Engineer: An arginine on one of the target's helices meets both a tyrosine and an aspartate of our starting nanobody. The target is a CDI immunity protein domain-containing protein from Bacillales, possibly just one domain of it.

Target: MRSKLQEKDLLEQIHFPVIAFFNTVPSSNFMRTVEQMSVGIGTGINAVDCSFPDDVEEDEEKFDGVRFSVHDEEVILNYVTFYYYLNLACKNYVDAFPDDRNELENYLSSIRKRYLH

Starting nanobody: EVQLVESGGGLVQPGGSLRLSCAASGGTISNYIMGWFRQAPGKEREFVAAIFTGGGNTAYADSVKGRFTISADNSKNTAYLQMNSLKPEDTAVYYCAKDSSVFGDDWGQGTLVTVSS

Folding the sequences together gives this model.
């Protein structure tokens, strides 16, 4: 599997940090990354970061949505847009690792219930 | 379990409008993500639009922004796609999906939209 997201998948050009994040996460860590998302925990690897509202400290400004960054570029996605990119990344992962499909579907269901209510 | 039936497709001239419907039965669309996808001959299925039916947050493919509007009527258990300023490039079979169906398993027959002079 070469990449989980491609530039053609972008809904807006400013969403590039989302591609950077999902394509930087190694395939061996992908399931853990999605599991962490299902419980509100972000991931930082090298220059890329994904953060959820519960990741920020009490004295930081709260945000609504999911924050992705690469270097000094960042974007905050609404949860529908986040779910779109996450589903696409998961589909491309499962194409290469089909045995993980059911577990990923469970994480996706938990993510929907957690963030879209 | 949930059945989704797309309708409203047809032949229209460039610049015209159509409204697609996605009627659900056997389950509710309320508090789920509903999406529209399309597939042109010889191409991969592509994302068009999504809506969270509990809160109204939306996402759109760049190619349809400003021309298409997704909506939902929970009391009718139906999602809609209003398509304005149609172009020949919009010619495709349009499918609706609920949540993890975006993941790839539960596609219906779809509704054909042909944009041609």
């Amino acid at each position: 599997m070469r990449s989980k997201l491609q530039e053609k998948d972008l809904l807006e050009q400013i969403h590039f940090p989302v591609i950077a994040f999902f394509n930087t996460v190694p395939s061996s860590n992908f399931m853990r990354t999605v599991e962490q998302m299902s419980v509100g925990i972000g991931t930082g690897i090298n220059a890329v970061d994904c953060s959820f509202p519960d990741d920020v400290e009490e004295d930081e400004e709260k945000f609504d949505g999911v924050r992705f960054s690469v270097h000094d570029e960042e974007v905050i996605l609404n949860y529908v847009t986040f779910y779109y990119y996450l589903n696409l990344a998961c589909k491309n992962y499962v194409d290469a690792f089909p045995d993980d499909r059911n577990e990923l579907e469970n994480y996706l269901s938990s993510i929907r219930k957690r963030y879209l209510h | 379990e949930v059945q989704l039936v797309e309708s409203g497709g047809g032949l229209v001239q460039p610049g015209g409008s159509l409204r697609l419907s996605c009627a659900a039965s056997g389950g509710t669309i309320s508090n789920y993500i509903m999406g529209w996808f399309r597939q042109a001959p010889g191409k991969e299925r592509e994302f068009v639009a999504a809506i969270f039916t509990g809160g109204g947050n939306t996402a759109y493919a760049d190619s349809v922004k400003g021309r298409f509007t997704i909506s939902a009527d929970n009391s009718k258990n139906t999602a809609y796609l209003q398509m304005n300023s149609l172009k020949p490039e919009d010619t495709a079979v349009y499918y609706c999906a609920k949540d993890s169906s975006v993941f790839g398993d539960d596609w219906g027959q779809g509704t054909l939209v042909t944009v041609s002079s």

How should I read the results?

Analyst: Structures and outcomes are all computed, with each binding change reflecting how a structure prediction model rates that variant's interface. Numbering is sequential along each chain, with no antibody scheme.

Engineer: Binder D99, in CDR3, lies against that arginine, R112, and forms a salt bridge with it. Is D99E an improvement on the start?

Analyst: No, it's a predicted step backward. Glutamate keeps both the contact and the salt bridge, so the contacts don't explain it. Its extra length may fit less comfortably.

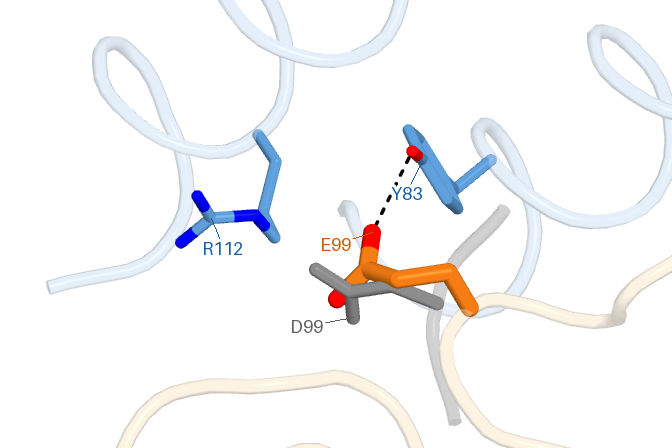
D99E beside target Y83 and R112, with the old side chain gray, the new one orange and target residues blue. Throughout, dashed lines are the polar contacts of just the one model drawn; a bond that most other predictions lack is treated as absent in the text.

Engineer: The backbone of binder T58, in CDR2, hydrogen-bonds to target N78. Binder D105, in CDR3, pairs with target R101 near the like-charged E105. Would T58I/D105L be worth keeping?

Analyst: No, predicted binding declines sharply. The pose shifts, I58 only grazes N78, and L105 rests on target Y84. Despite some new contacts, the R101 bridge is gone, and binder K65 loses its bonds to target L11 and E12. Losing those polar anchors may be the cost, but either mutation could be responsible.

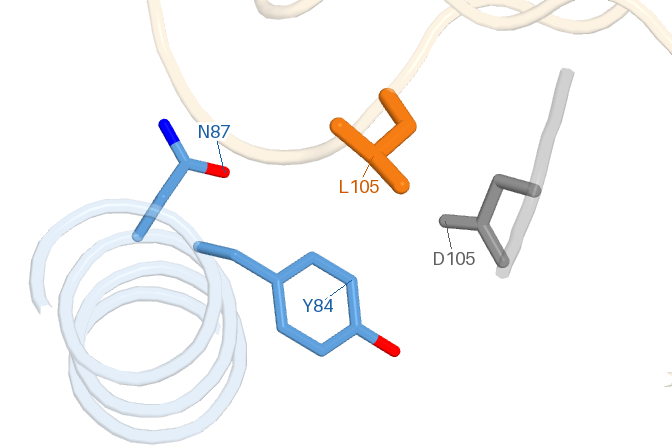
D105L near target Y84 and N87, with the old binder laid onto the new pose.

Engineer: Binder F52, in CDR2, rests on target L116 and H117. What's your verdict on F52I/D105Y, which also replaces that R101 partner?

Analyst: Strongly unfavourable; predicted binding drops, and the model cannot place the binder reliably. Both pairs remove D105, hinting that its charge matters, though neither isolates it.

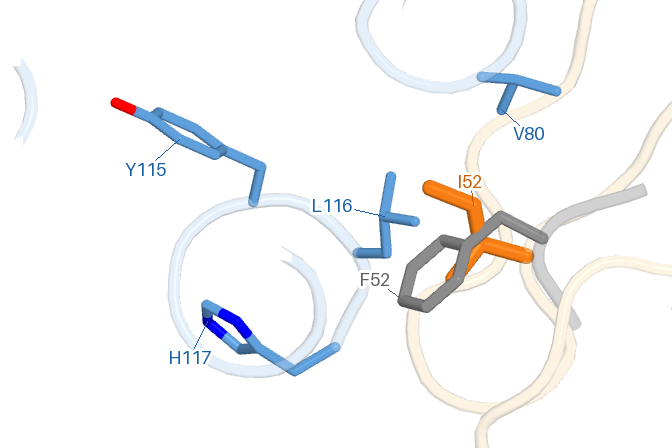
F52I with target V80, Y115, L116 and H117.

Engineer: Binder N31, in CDR1, brushes target R112, and S100, in CDR3, brushes target Y83. What's the outcome of N31Y/S100Q?

Analyst: No meaningful predicted shift. Y31 makes a backbone hydrogen bond to R112 and leans on target H117, while Q100 reaches target Y84. Binder F52 loses H117, so gains and losses may cancel.

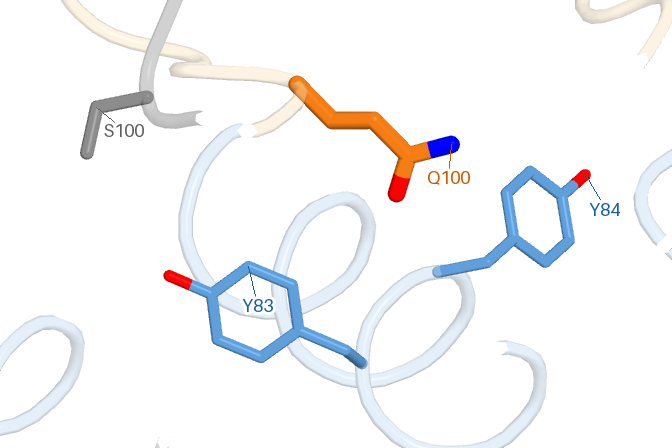
S100Q near target Y83 and Y84, with the old binder laid onto the new pose.

Engineer: Binder S101, in CDR3, has no lasting target contact, while F52 covers L116 and H117. Does F52N/S101F strengthen the hold?

Analyst: Yes, it strengthens predicted binding and becomes the working design. N52 keeps only L116, and F101 lightly touches target Y83 and N87. Elsewhere, binder I33 gains target V80, N57 gains target N78, and framework E44 forms a salt bridge with target K8. The whole binder may sit better, though neither mutation can take sole credit.

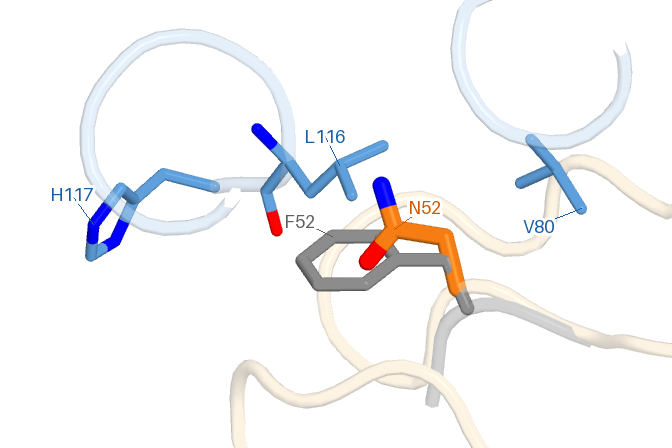
F52N with target V80, L116 and H117.

Engineer: Given that light contact between binder F101 and target Y83 and N87, is F101G an improvement on the working design?

Analyst: No, the prediction is a step backward, even though the glycine backbone hydrogen-bonds to both residues. The ring may supply useful cover or restrain a loop that glycine leaves flexible.

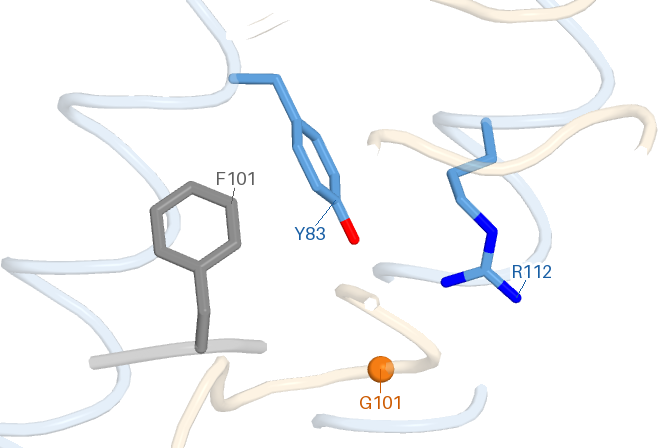
F101G near target Y83 and R112, with the old binder laid onto the new pose.

Engineer: Binder T58 has its backbone bond to target N78. Would T58S be worth adopting?

Analyst: Not especially; predicted binding barely changes, so T58 stays. Serine loses the bond and just skims target N78, V80 and T81, suggesting that neither the bond nor threonine's methyl is essential.

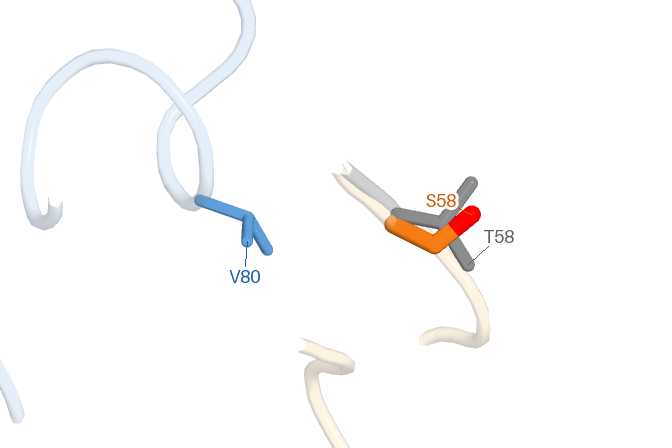
T58S beside target V80.

Engineer: What verdict would you give D99R, at the binder aspartate that pairs with target R112?

Analyst: Very unfavourable; predicted binding falls steeply, with no dependable pose. A long, positive side chain facing R112 probably brings both repulsion and crowding.

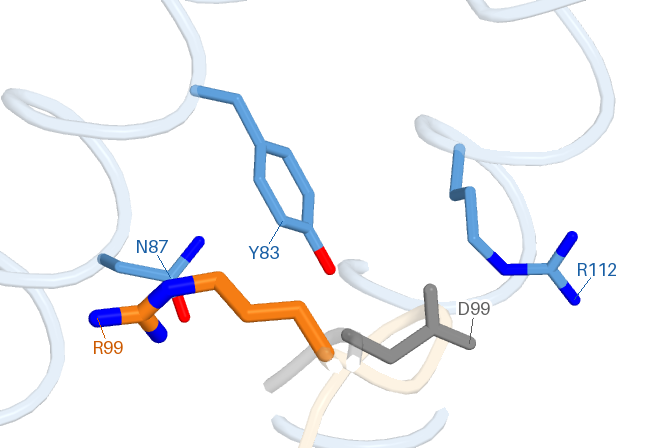
D99R with target Y83, N87 and R112, the variant laid onto the earlier design's pose.

Engineer: Binder A59, in CDR2, sits against target T81, and F101 grazes Y83 and N87. What comes of A59S/F101M?

Analyst: A reduction in predicted binding. S59 touches target V80 and hydrogen-bonds to T81, and M101 contacts target Y83 and Y84, but binder N57 loses N78. The added contacts don't account for the decline, and the two mutations can't be separated.

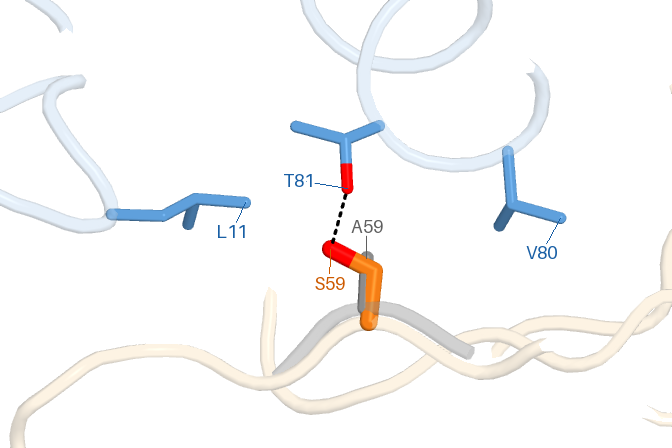
A59S with target L11, V80 and T81.

Engineer: Binder N52 touches target L116, while G56, also in CDR2, makes no consistent contact. Does N52F/G56P tighten the hold?

Analyst: No, predicted binding stays roughly where it was, and neither is kept. F52 regains target H117, P56 stays clear of the target, and binder I33 loses V80. This hints that F101 mattered more than N52 in the earlier gain, though the proline clouds the comparison.

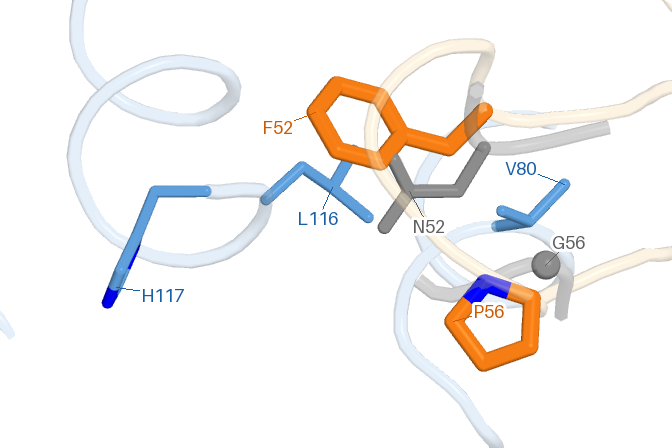
N52F/G56P with target V80, L116 and H117.

Engineer: At binder A59, against target T81, is A59Y an improvement?

Analyst: No, it's a large predicted step backward, and no convincing pose emerges. The space beside T81 probably cannot take an aromatic ring.

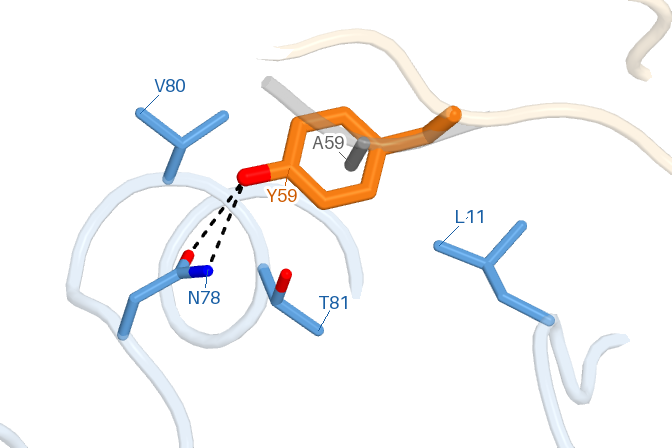
A59Y with target L11, N78, V80 and T81.

Engineer: Binder I33, in CDR1, nestles among target V80, Y83 and L116. Would I33V be worth keeping?

Analyst: Not especially; computed binding hardly moves, so I33 remains. Valine keeps Y83 and L116 but loses V80. Binder D99 gains a hydrogen bond to Y83, while N57 loses N78. This hydrophobic patch seems to accept either branched side chain.

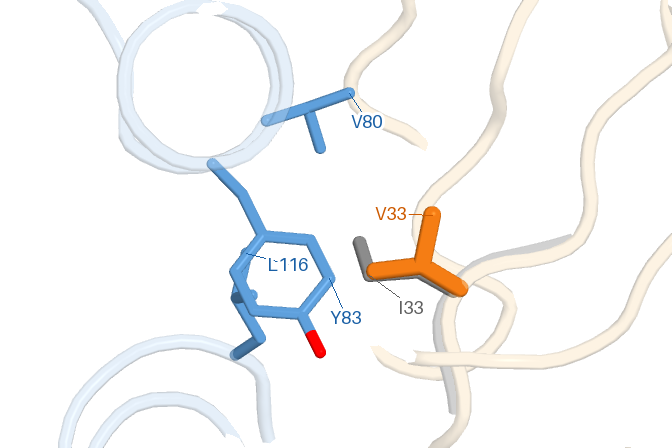
I33V with target V80, Y83 and L116.

Engineer: Binder V102, in CDR3, lies against target N87 and K91. Your verdict on V102N?

Analyst: Neutral; predicted binding is flat, and valine stays. N102 holds no stable contact, and binder I33 slips off V80, so those contacts apparently contribute little.

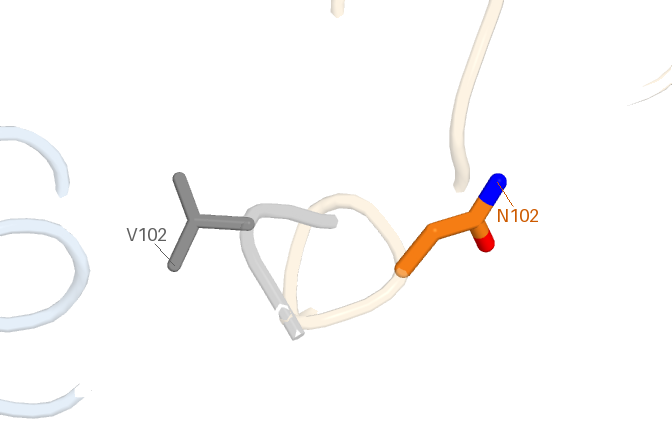
V102N with the old binder laid onto the new pose and no target residue close enough to draw.

Engineer: What's the outcome of D99H, at the binder's salt bridge to target R112?

Analyst: A predicted reduction. Histidine still touches R112 but forms no salt bridge. Binder Y32 also loses R112, and the bridges from binder E44 to target K8 and binder D105 to target R101 disappear. The aspartate may help position the wider interface.

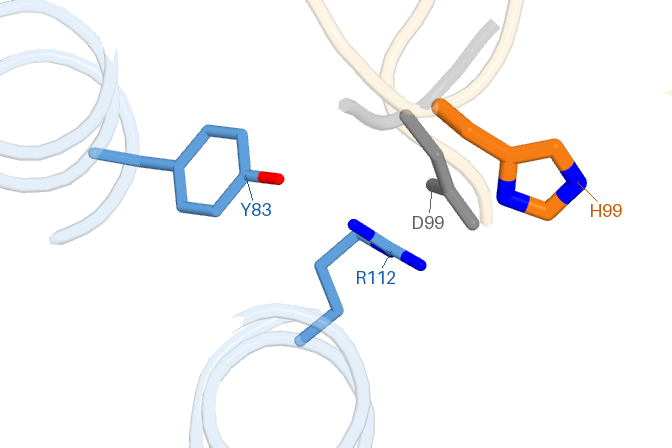
D99H beside target Y83 and R112.

Engineer: With binder N52 on target L116 and D99 on R112, does N52V/D99L strengthen binding?

Analyst: No, predicted binding gets much weaker, and the model finds no trustworthy placement. Losing the aspartate is a plausible cause, given the other results at 99, but valine may contribute. Both pairs with a beta-branched residue at 52 fare badly.

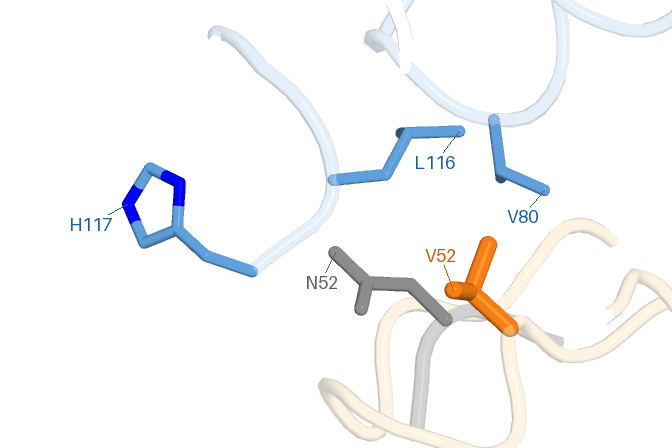
N52V with target V80, L116 and H117.

Engineer: Binder Y32, in CDR1, lies against target R112. Is Y32N an improvement on the working design?

Analyst: Yes, a predicted improvement, and it carries forward. N32 itself makes no persistent contact. However, binder A59 gains target V80, and the backbones of binder D99 and V102 hydrogen-bond to target Y83 and N87, respectively. Removing the ring may let CDR3 settle against that helix.

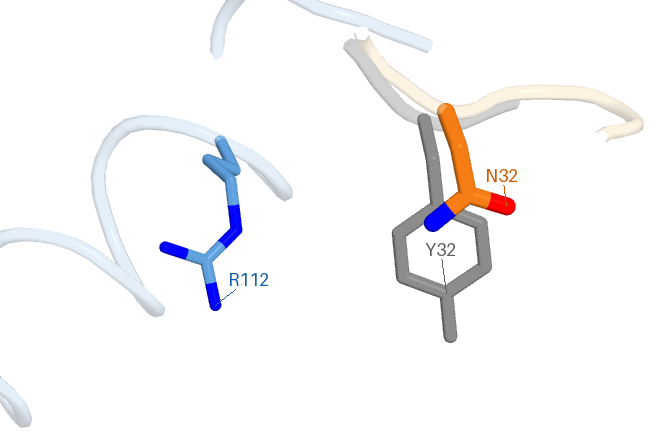
Y32N beside target R112.

Engineer: Binder N57, in CDR2, now only skims target N78 and V80. Would N57E be worth keeping?

Analyst: Yes, predicted binding improves, and it joins the working design. E57 rests against N78, perhaps because its longer side chain reaches better. It forms no salt bridge, so the contacts don't show a role for its charge.

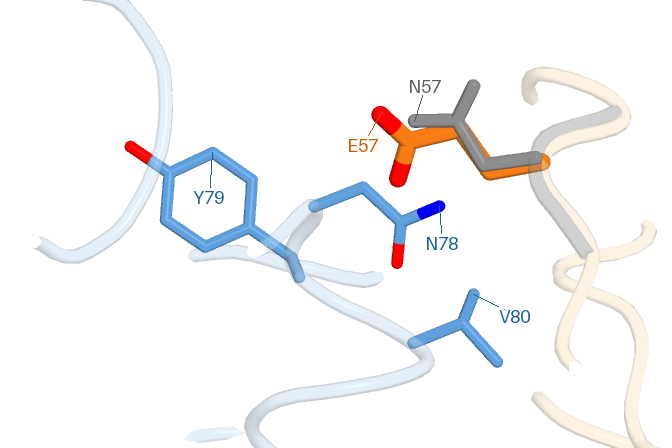
N57E with target N78, Y79 and V80.

Engineer: Which design comes out best overall?

Analyst: The one carrying Y32N/F52N/N57E/S101F. Its predicted binding is far better than the start's, and its modelled interface is confident.

Final design: EVQLVESGGGLVQPGGSLRLSCAASGGTISNNIMGWFRQAPGKEREFVAAINTGGGETAYADSVKGRFTISADNSKNTAYLQMNSLKPEDTAVYYCAKDSFVFGDDWGQGTLVTVSS

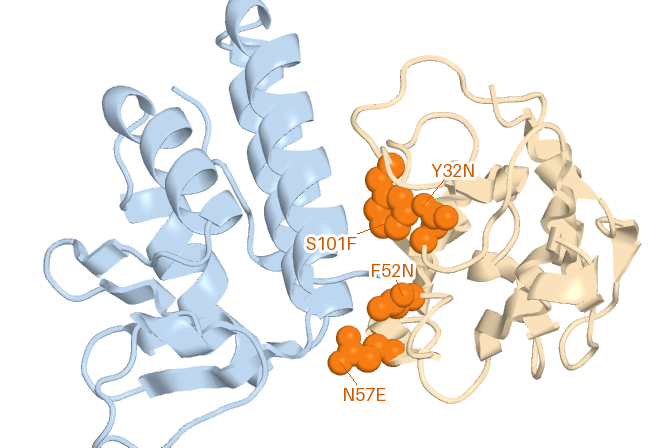
The whole final complex, with the target pale blue, the binder pale orange and side chains that differ from the start as orange spheres.

Engineer: So what does this target want from a binder?

Analyst: The predictions favor a CDR3 fitted closely to the target's helices. Binder F103, never varied, fills a pocket lined by target C90, K91, V94, R101, L104, E105 and L108. Aspartate at binder 99 beats every replacement tried, although in the final model it touches R112 and bonds to Y83 through its backbone without the earlier salt bridge. Phenylalanine is favored at binder 101, against Y83, with neighbouring backbone hydrogen bonds to target N87.

Around that core, they favor a branched hydrophobic residue at binder 33 for target Y83 and L116, alanine at 59 beside T81, glutamate at 57 against N78, and asparagine over tyrosine at 32. The framework contributes too, with F47 on target L11 and Y84, and salt bridges from E44 to target K8 and K65 to target E12.

Binder 58 tolerates serine and 102 tolerates asparagine. The predictions argue against positive charge or extra length at 99, a ring at 59 and glycine at 101. Less certainly, since these only change in pairs, they discourage beta-branching at 52 and giving up binder D105's salt bridge to target R101.